The target is a bacterial DNA binding HTH domain-containing protein.

Target sequence: MSKKKNIGRNHYQSISKKLFSENKINKEFEARLNLLTLEELISLKLENSAKLVNGKLFGFPIWKTSNLIFKDSLIKFALSATKSHKEAANLLGLTLQELKIFIRKYKVNEQLE

Starting minibinder sequence: MMSEEEIKRKAEEILKKANESSDDREDLIDALAELLMLNIKYAKEYIKENKGSDSDEELKDVVKRMIAFLAQIQPKSIVEDVLDKVLSS

In silico complex, binder last:
């Protein structure tokens, strides 16, 4: 199956289009998102998620796994924001070879289905 | 029954071992799975000691919340691999 022509040569769709189609965001949410710094957004999401376990989850390794969490998001962002893997690598400050390695390491392609 | 202090100590041991190992994806998945199983065990023991005949339903709710937290924080492929490892053990 050919890639979508309107999103360039990367195989990934717009992050916002995907989340809209899943009914996870709307226009009001996007407007509110622009009021937050990235740090505020990450901290708030972590705080709200922690309410699920109400302080009764011991030793969960957010610190050790922070690279998995954030680099996965960075790669998905770069692929959605550019038309090619080469451009995505440049956006992230990586070589193309490094980007290909990280896509495999974090299994980014499997998560975008 | 494991005390709260004991689970904290065991969780710290798992984290210390993970922090001393490589950042290999499989090692991190192993640590996440170990921590999840430890927390489930603690929850099961706590509920048994402090609750009555409805313990199975409460345990299911607590486990669902732990998995939901994992799913809120970690990438989808990590969550799937962690749950596969926990369910296969």
């Amino acid at each position: 199956m050919s890639k979508k022509k309107n999103i360039g040569r990367n195989h990934y769709q717009s992050i916002s289009k995907k989340l809209f189609s899943e009914n996870k965001i709307n226009k009001e949410f996007e407007a509110r998102l622009n009021l937050l710094t990235l740090e505020e957004l990450i901290s708030l999401k972590l705080e709200n998620s922690a309410k699920l376990v109400n302080g009764k989850l011991f030793g969960f390794p957010i610190w050790k796994t922070s690279n998995l969490i954030f680099k996965d998001s960075l790669i998905k962002f770069a692929l959605s924001a550019t038309k090619s893997h080469k451009e995505a690598a440049n956006l992230l400050g990586l070589t193309l070879q490094e980007l290909k390695i990280f896509i495999r390491k974090y299994k980014v392609n499997e998560q975008l289905e | 029954m494991m005390s709260e202090e004991e689970i904290k100590r065991k969780a710290e041991e798992i984290l210390k071992k993970a922090n001393e190992s490589s950042d290999d994806r499989e090692d991190l998945i192993d640590a996440l799975a170990e921590l999840l199983m430890l927390n489930i065990k603690y929850a099961k023991e706590y509920i048994k000691e402090n609750k009555g005949s409805d313990s199975d339903e409460e345990l299911k709710d607590v486990v669902k919340r732990m998995i939901a937290f994992l799913a809120q924080i970690q990438p989808k492929s990590i969550v799937e691999d962690v749950l596969d490892k926990v369910l296969s053990s």

Every structure and binding outcome here is a prediction, and none has been measured.

The starting design is our reference, and the first mutant puts asparagine in place of Gln74, in a binder loop. According to the prediction, this makes the binder no better or worse at holding the target. Glutamine hydrogen-bonds to the target's Thr65 and rests against its Ile69. Asparagine, one carbon shorter, loses that bond and only grazes target Phe60 and Ile69, so the bond seems dispensable. The reference stays.

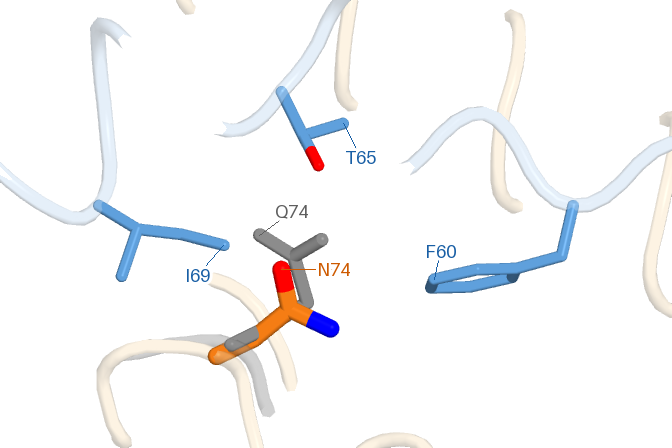
Asparagine in place of Gln74 near target Phe60, Thr65 and Ile69, with the old side chain gray, the new one orange and target residues blue. Throughout, dashed lines are the polar contacts of just the one model drawn; a bond that most other predictions lack is treated as absent in the text.

Now we pair asparagine in place of Gln74 with alanine in place of Leu35, in the binder's second helix. Once both are in, the binder is predicted to bind more tightly. Leucine lies against the target's Gly59 and Pro61; alanine meets its Phe60 instead, as does binder Leu36. Since asparagine alone makes little difference, the likely cause is that alanine leaves room for this target loop. Both mutations enter the reference.

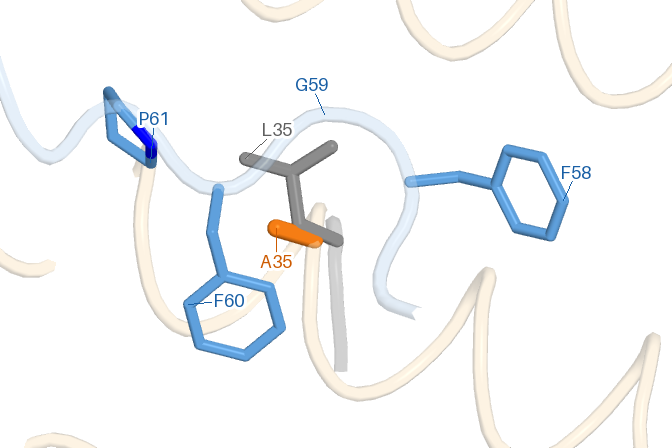
Alanine in place of Leu35, beside target Phe58, Gly59, Phe60 and Pro61.

Next come glutamate in place of Ala18, in the first helix, and tryptophan in place of Gln72, in the third. Predicted binding is severely impaired. In the reference, alanine touches the target's Pro61, while glutamine hydrogen-bonds to its Lys45 and touches its Ser49. The mutant cannot be placed reliably on the target, so we cannot tell whether charge, bulk or both are responsible.

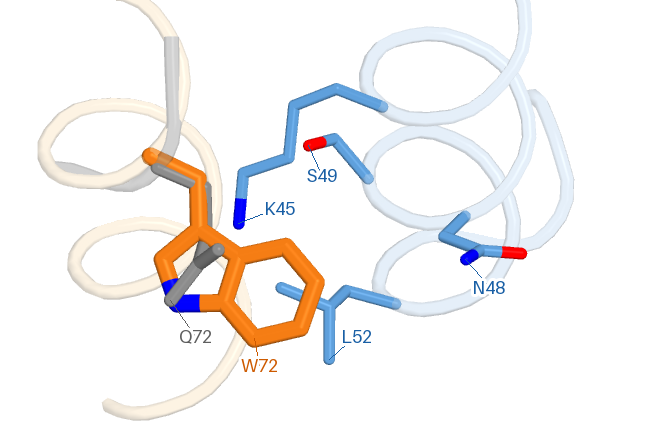
Tryptophan in place of Gln72, with target Lys45, Asn48, Ser49 and Leu52.

For isoleucine in place of Asp23, in the loop after the binder's first helix, the computed verdict is detrimental. Aspartate makes a salt bridge with the target's Lys64 and a hydrogen bond to its Asn67. Isoleucine can only lean against the lysine, apparently a poor exchange for those polar bonds. We keep aspartate.

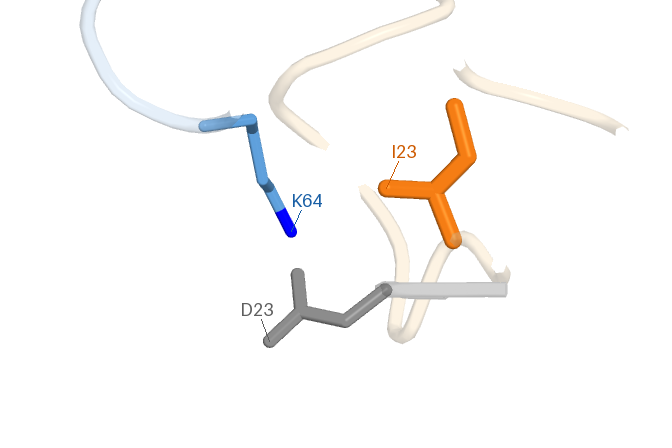
Isoleucine in place of Asp23 near target Lys64, with the old binder laid onto the new pose.

Take methionine in place of Ala11, in the first helix, with tyrosine in place of Ile73, in the third. The prediction makes this binder far worse at holding the target. Alanine sits against target Phe58, and isoleucine against target Leu46 and Ile62. Both replacements are larger and may crowd these hydrophobic contacts, but there is no trustworthy model of the complex to show it.

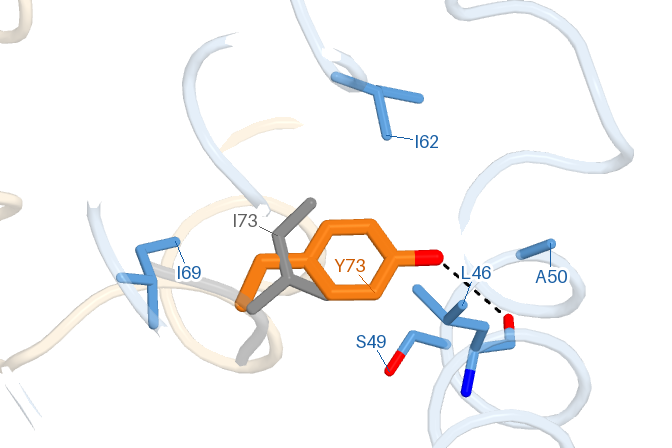
Tyrosine in place of Ile73, among target Leu46, Ser49, Ala50, Ile62 and Ile69.

Once we put methionine in place of Asn39, in the second helix, the binder is expected to bind more loosely. Asparagine touches the target's Leu57 and Phe58 and hydrogen-bonds to the backbone of the latter. Methionine keeps only the contact with Phe58. A loop's exposed backbone needs polar partners, which probably explains the preference for the amide, and asparagine stays.

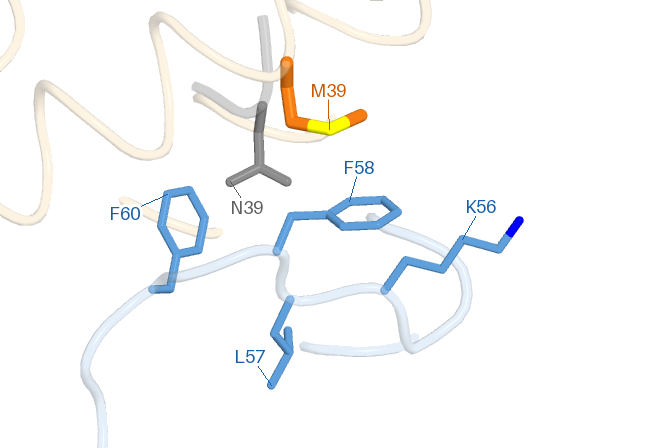
Methionine in place of Asn39, beside target Lys56, Leu57, Phe58 and Phe60.

At the start of the second helix, we try tyrosine in place of Arg25 and aspartate in place of Glu26. In predicted binding, this mutant is improved. Arginine touches the target's Leu68 but holds a positive charge near its Lys107. Tyrosine removes that likely repulsion, keeps both contacts and reaches target Lys105 and Tyr106. Neither acid at binder position 26 makes a steady contact here, so tyrosine is the more visible explanation, though the two mutations are not separated. Both join the reference.

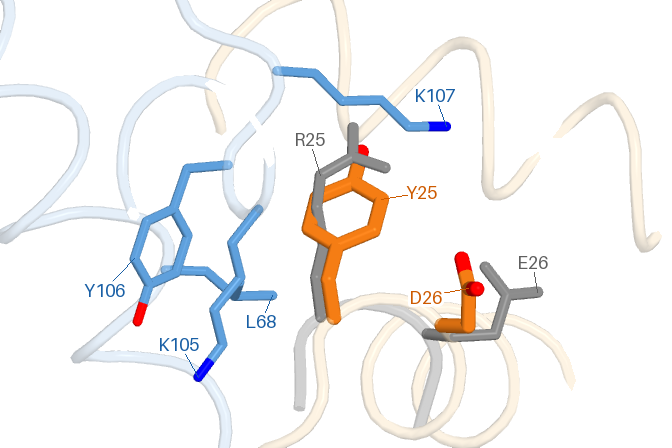
Tyrosine in place of Arg25 and aspartate in place of Glu26, with target Leu68, Lys105, Tyr106 and Lys107.

With leucine in place of Ala35, restoring the starting residue, the computed verdict is strongly detrimental. Alanine now touches only Pro61 of the target, whereas leucine spreads across Gly59, Phe60 and Pro61. The binder's first helix also trades contacts along that loop, its Ala11 losing target Phe58. This single mutation isolates position 35, and suggests that extra bulk disturbs how the loop is seated.

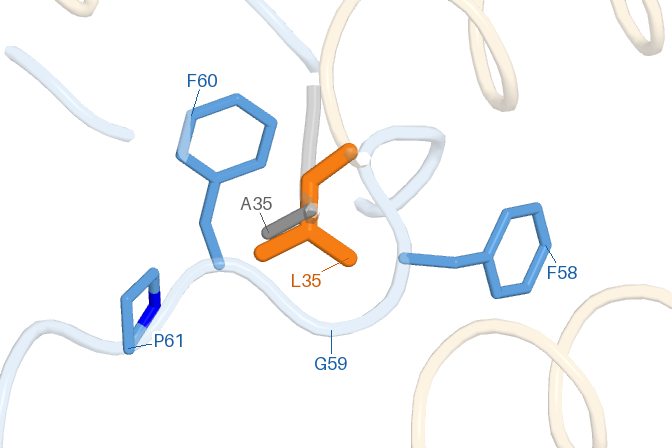
Leucine in place of Ala35, facing target Phe58 through Pro61.

Consider histidine in place of Tyr42, in the second helix, and leucine in place of Phe69, in the third. According to the prediction, the pair leaves the binder much worse at holding the target. Histidine still meets target Phe58, as tyrosine does. Phenylalanine covers a largely hydrophobic target patch of Ser49, Ala50, Val53, Leu57, Phe60 and Ile62, of which leucine misses Ala50 and Ile62. Poorer filling is plausible, but histidine may share the blame.

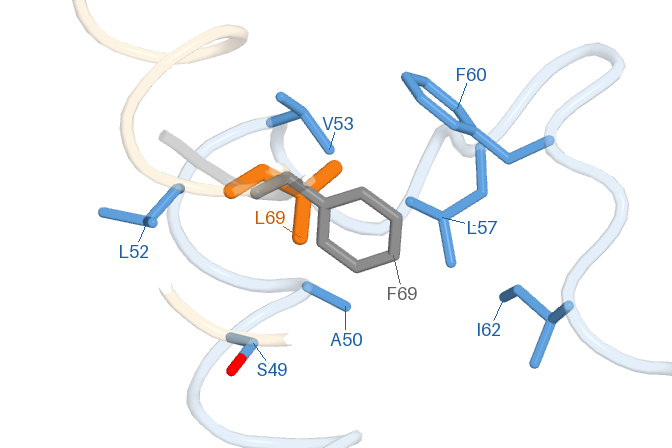
Leucine in place of Phe69, among target Ser49, Ala50, Val53, Leu57, Phe60 and Ile62.

Once it carries leucine in place of Asp23 and arginine in place of Leu32, the binder is predicted to bind far more loosely. Leucine at 23 touches target Lys64 without the salt bridge, much as isoleucine does. In the second helix, Leu32 rests on the target's Pro61 and Thr65. Arginine hydrogen-bonds to that threonine, but brings a charged side chain against nonpolar Phe60 and Pro61 of the target. Either mutation could be costly, and neither is kept.

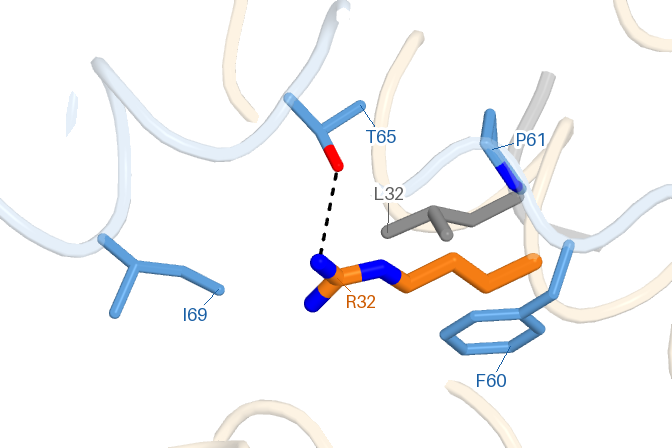
Arginine in place of Leu32, with target Phe60, Pro61, Thr65 and Ile69.

We move to the fourth helix, with phenylalanine in place of Ile78. Modelled binding is improved. Isoleucine touches only Leu68 of the target, while the ring spans Thr65 and Leu68, about a helical turn apart, and probably buries more surface. Elsewhere, binder Asp26 gains a salt bridge to target Lys107. This mutant becomes the reference.

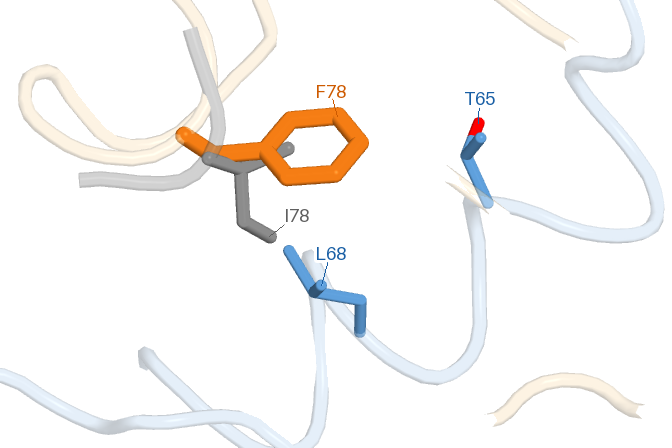
Phenylalanine in place of Ile78, beside target Thr65 and Leu68.

For phenylalanine in place of Tyr25, the predicted effect is detrimental. The mutation removes just a hydroxyl. The ring keeps the target's Leu68 and Tyr106 and adds its Ile69, but loses target Lys107 and a backbone-to-backbone hydrogen bond with target Lys105. Binder Asp24 also loses its salt bridge to Lys105. The hydroxyl itself makes neither bond, so it may act by influencing where the ring sits.

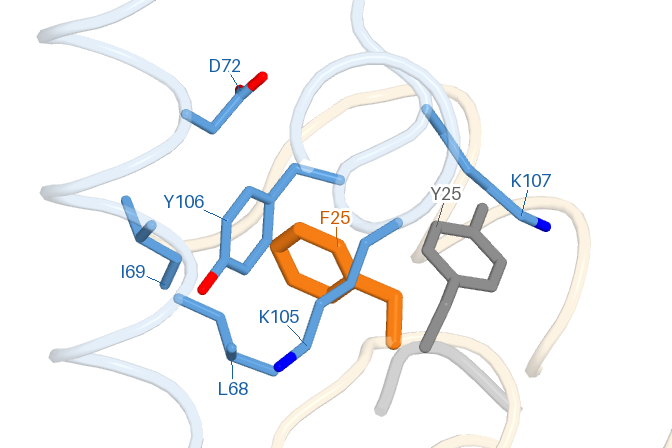
Phenylalanine in place of Tyr25, among target Leu68, Ile69, Lys105, Tyr106 and Lys107.

Glycine in place of Ser22, in the binder's first loop, is predicted to make the binder worse at holding the target. Serine only brushes target Lys64, and glycine actually gains a backbone hydrogen bond to it. However, binder Asp24 loses its salt bridge, and binder Phe78 leaves target Thr65. Glycine may make the loop too flexible; its own contacts do not explain the result.

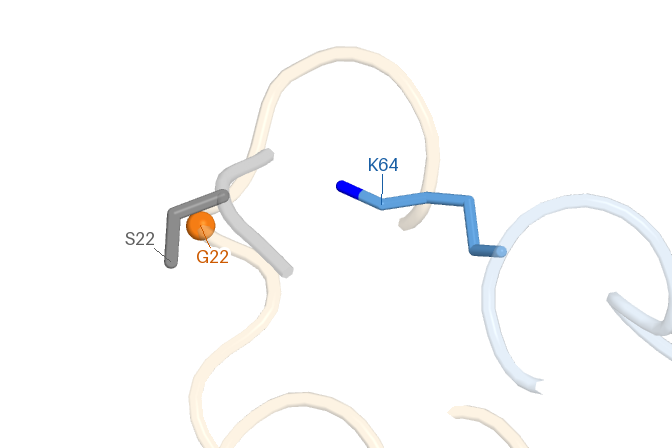
Glycine in place of Ser22, near target Lys64.

Once we introduce methionine in place of Ser21, in the same loop, and serine in place of Leu32, the binder is expected to bind much more loosely. Position 21 keeps its backbone hydrogen bond to target Lys64. At 32, leucine covers the target's Phe60 and Pro61, while small, polar serine reaches only Phe60. As with arginine, lost hydrophobic character may matter, although neither mutant changes this position alone.

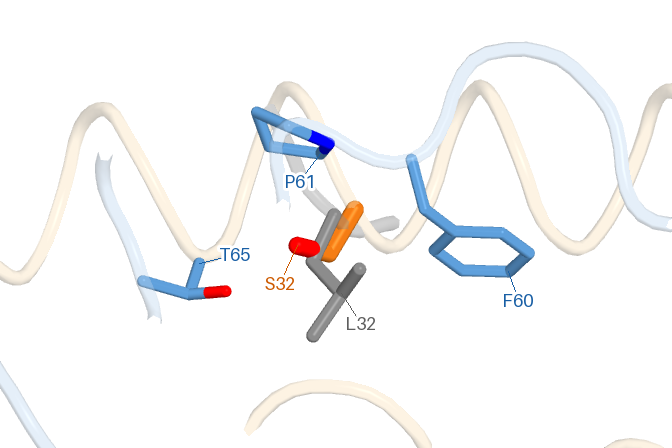
Serine in place of Leu32, with target Phe60, Pro61 and Thr65.

Now methionine in place of Ser21 comes with phenylalanine in place of Tyr25. Predicted binding is greatly impaired. The backbone bond to target Lys64 again survives, and the ring again loses target Lys107 and the backbone bond to target Lys105. The drop exceeds that for phenylalanine alone, suggesting that methionine adds a cost which its own contacts do not reveal.

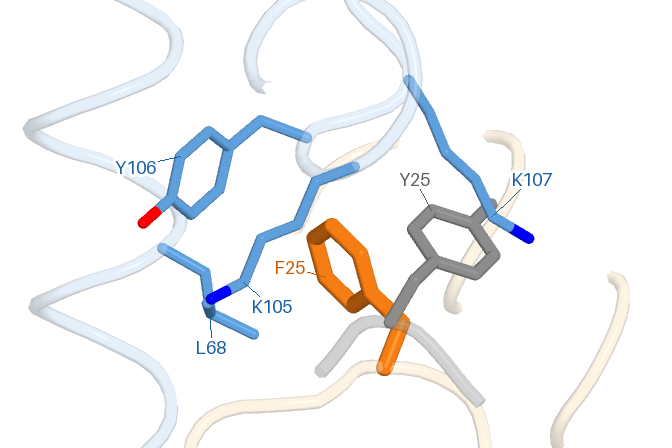
Phenylalanine in place of Tyr25, beside target Leu68, Lys105, Tyr106 and Lys107.

For arginine in place of Asn19, in the first helix, together with leucine in place of Ala35, the computed verdict is heavily detrimental. Arginine makes fuller contact with target Lys64, which asparagine only skims. Leucine lies on the target's Gly59 and Pro61, giving up alanine's contact with Phe60. This fits what leucine does alone, though arginine's share is unknown.

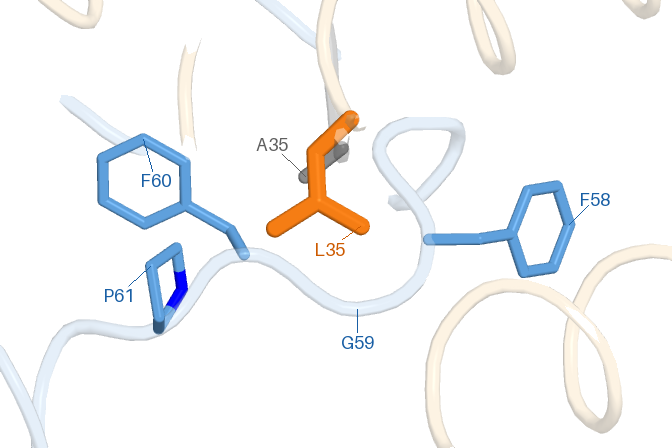
Leucine in place of Ala35, alongside target Phe58, Gly59, Phe60 and Pro61.

Here we have asparagine in place of Gln72 and serine in place of Pro75, in the loop after the third helix. According to the prediction, they make the binder worse at holding the target. The shorter amide moves its hydrogen bond from the target's Lys45 to its Ser49. Proline rests against target Leu68 and Asp72, whereas serine finds no lasting partner and may also loosen the loop. The reference stands.

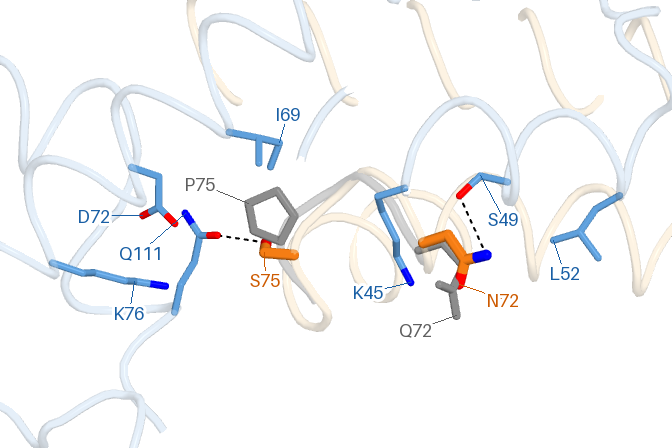
Asparagine in place of Gln72 and serine in place of Pro75, with target residues including Lys45, Ser49, Ile69 and Asp72.

Once phenylalanine in place of Tyr25 is combined with serine in place of Pro75, the binder is predicted to bind far more loosely. The ring keeps target Leu68, Tyr106 and Lys107, but the backbone bond to target Lys105 goes. Serine gives up proline's contacts for a faint touch on target Ile69, and binder Phe78 loses target Leu68. The result is worse than phenylalanine alone, which suggests that proline contributes.

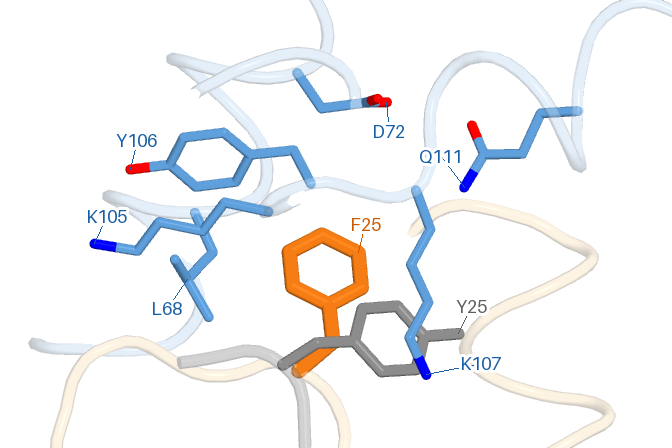
Phenylalanine in place of Tyr25, with target Leu68, Asp72, Lys105, Tyr106, Lys107 and Gln111.

The best design therefore carries Tyr25, Asp26, Ala35, Asn74 and Phe78. It is predicted to be far better than the start, and its interface is modelled with confidence.

Its sequence is: MMSEEEIKRKAEEILKKANESSDDYDDLIDALAEALMLNIKYAKEYIKENKGSDSDEELKDVVKRMIAFLAQINPKSFVEDVLDKVLSS

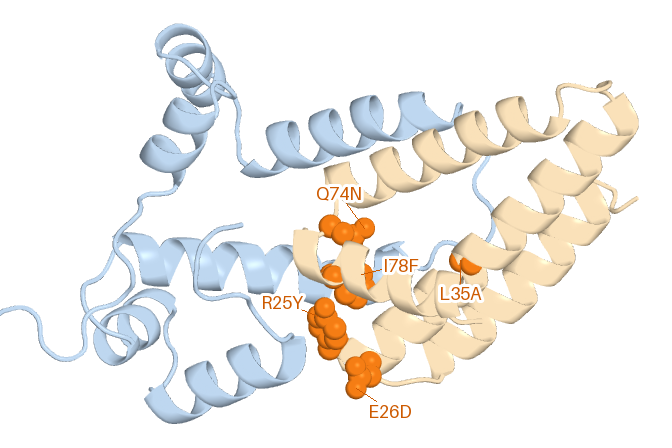
The whole final complex, with the target pale blue, the binder pale orange and side chains that differ from the start as orange spheres.

So what does this target want? Around its loop from Phe58 to Pro61, the predictions favor a mostly hydrophobic binder surface with room left in it: small alanine at 35, a backbone-binding asparagine at 39 and, less certainly, leucine at 32. Around target Leu68, they favor rings: tyrosine at 25, phenylalanine at 78 and probably proline at 75. Near the target's lysines they favor acids, especially binder Asp23, which in the best design joins Asp24 in pairing with target Lys105, while binder Asp26 pairs with target Lys107. The binder's Ala11, Ala18, Tyr42, Phe69, Gln72 and Ile73 also look worth keeping, though that evidence comes from paired mutations, and position 74 accepts either amide.

The predictions argue against bulk at binder position 35, hydrophobic replacements at 23 and 39, glycine at 22 and removing the hydroxyl at 25. More tentatively, they favor keeping polar side chains out of position 32 and positive charge away from the target's Lys107.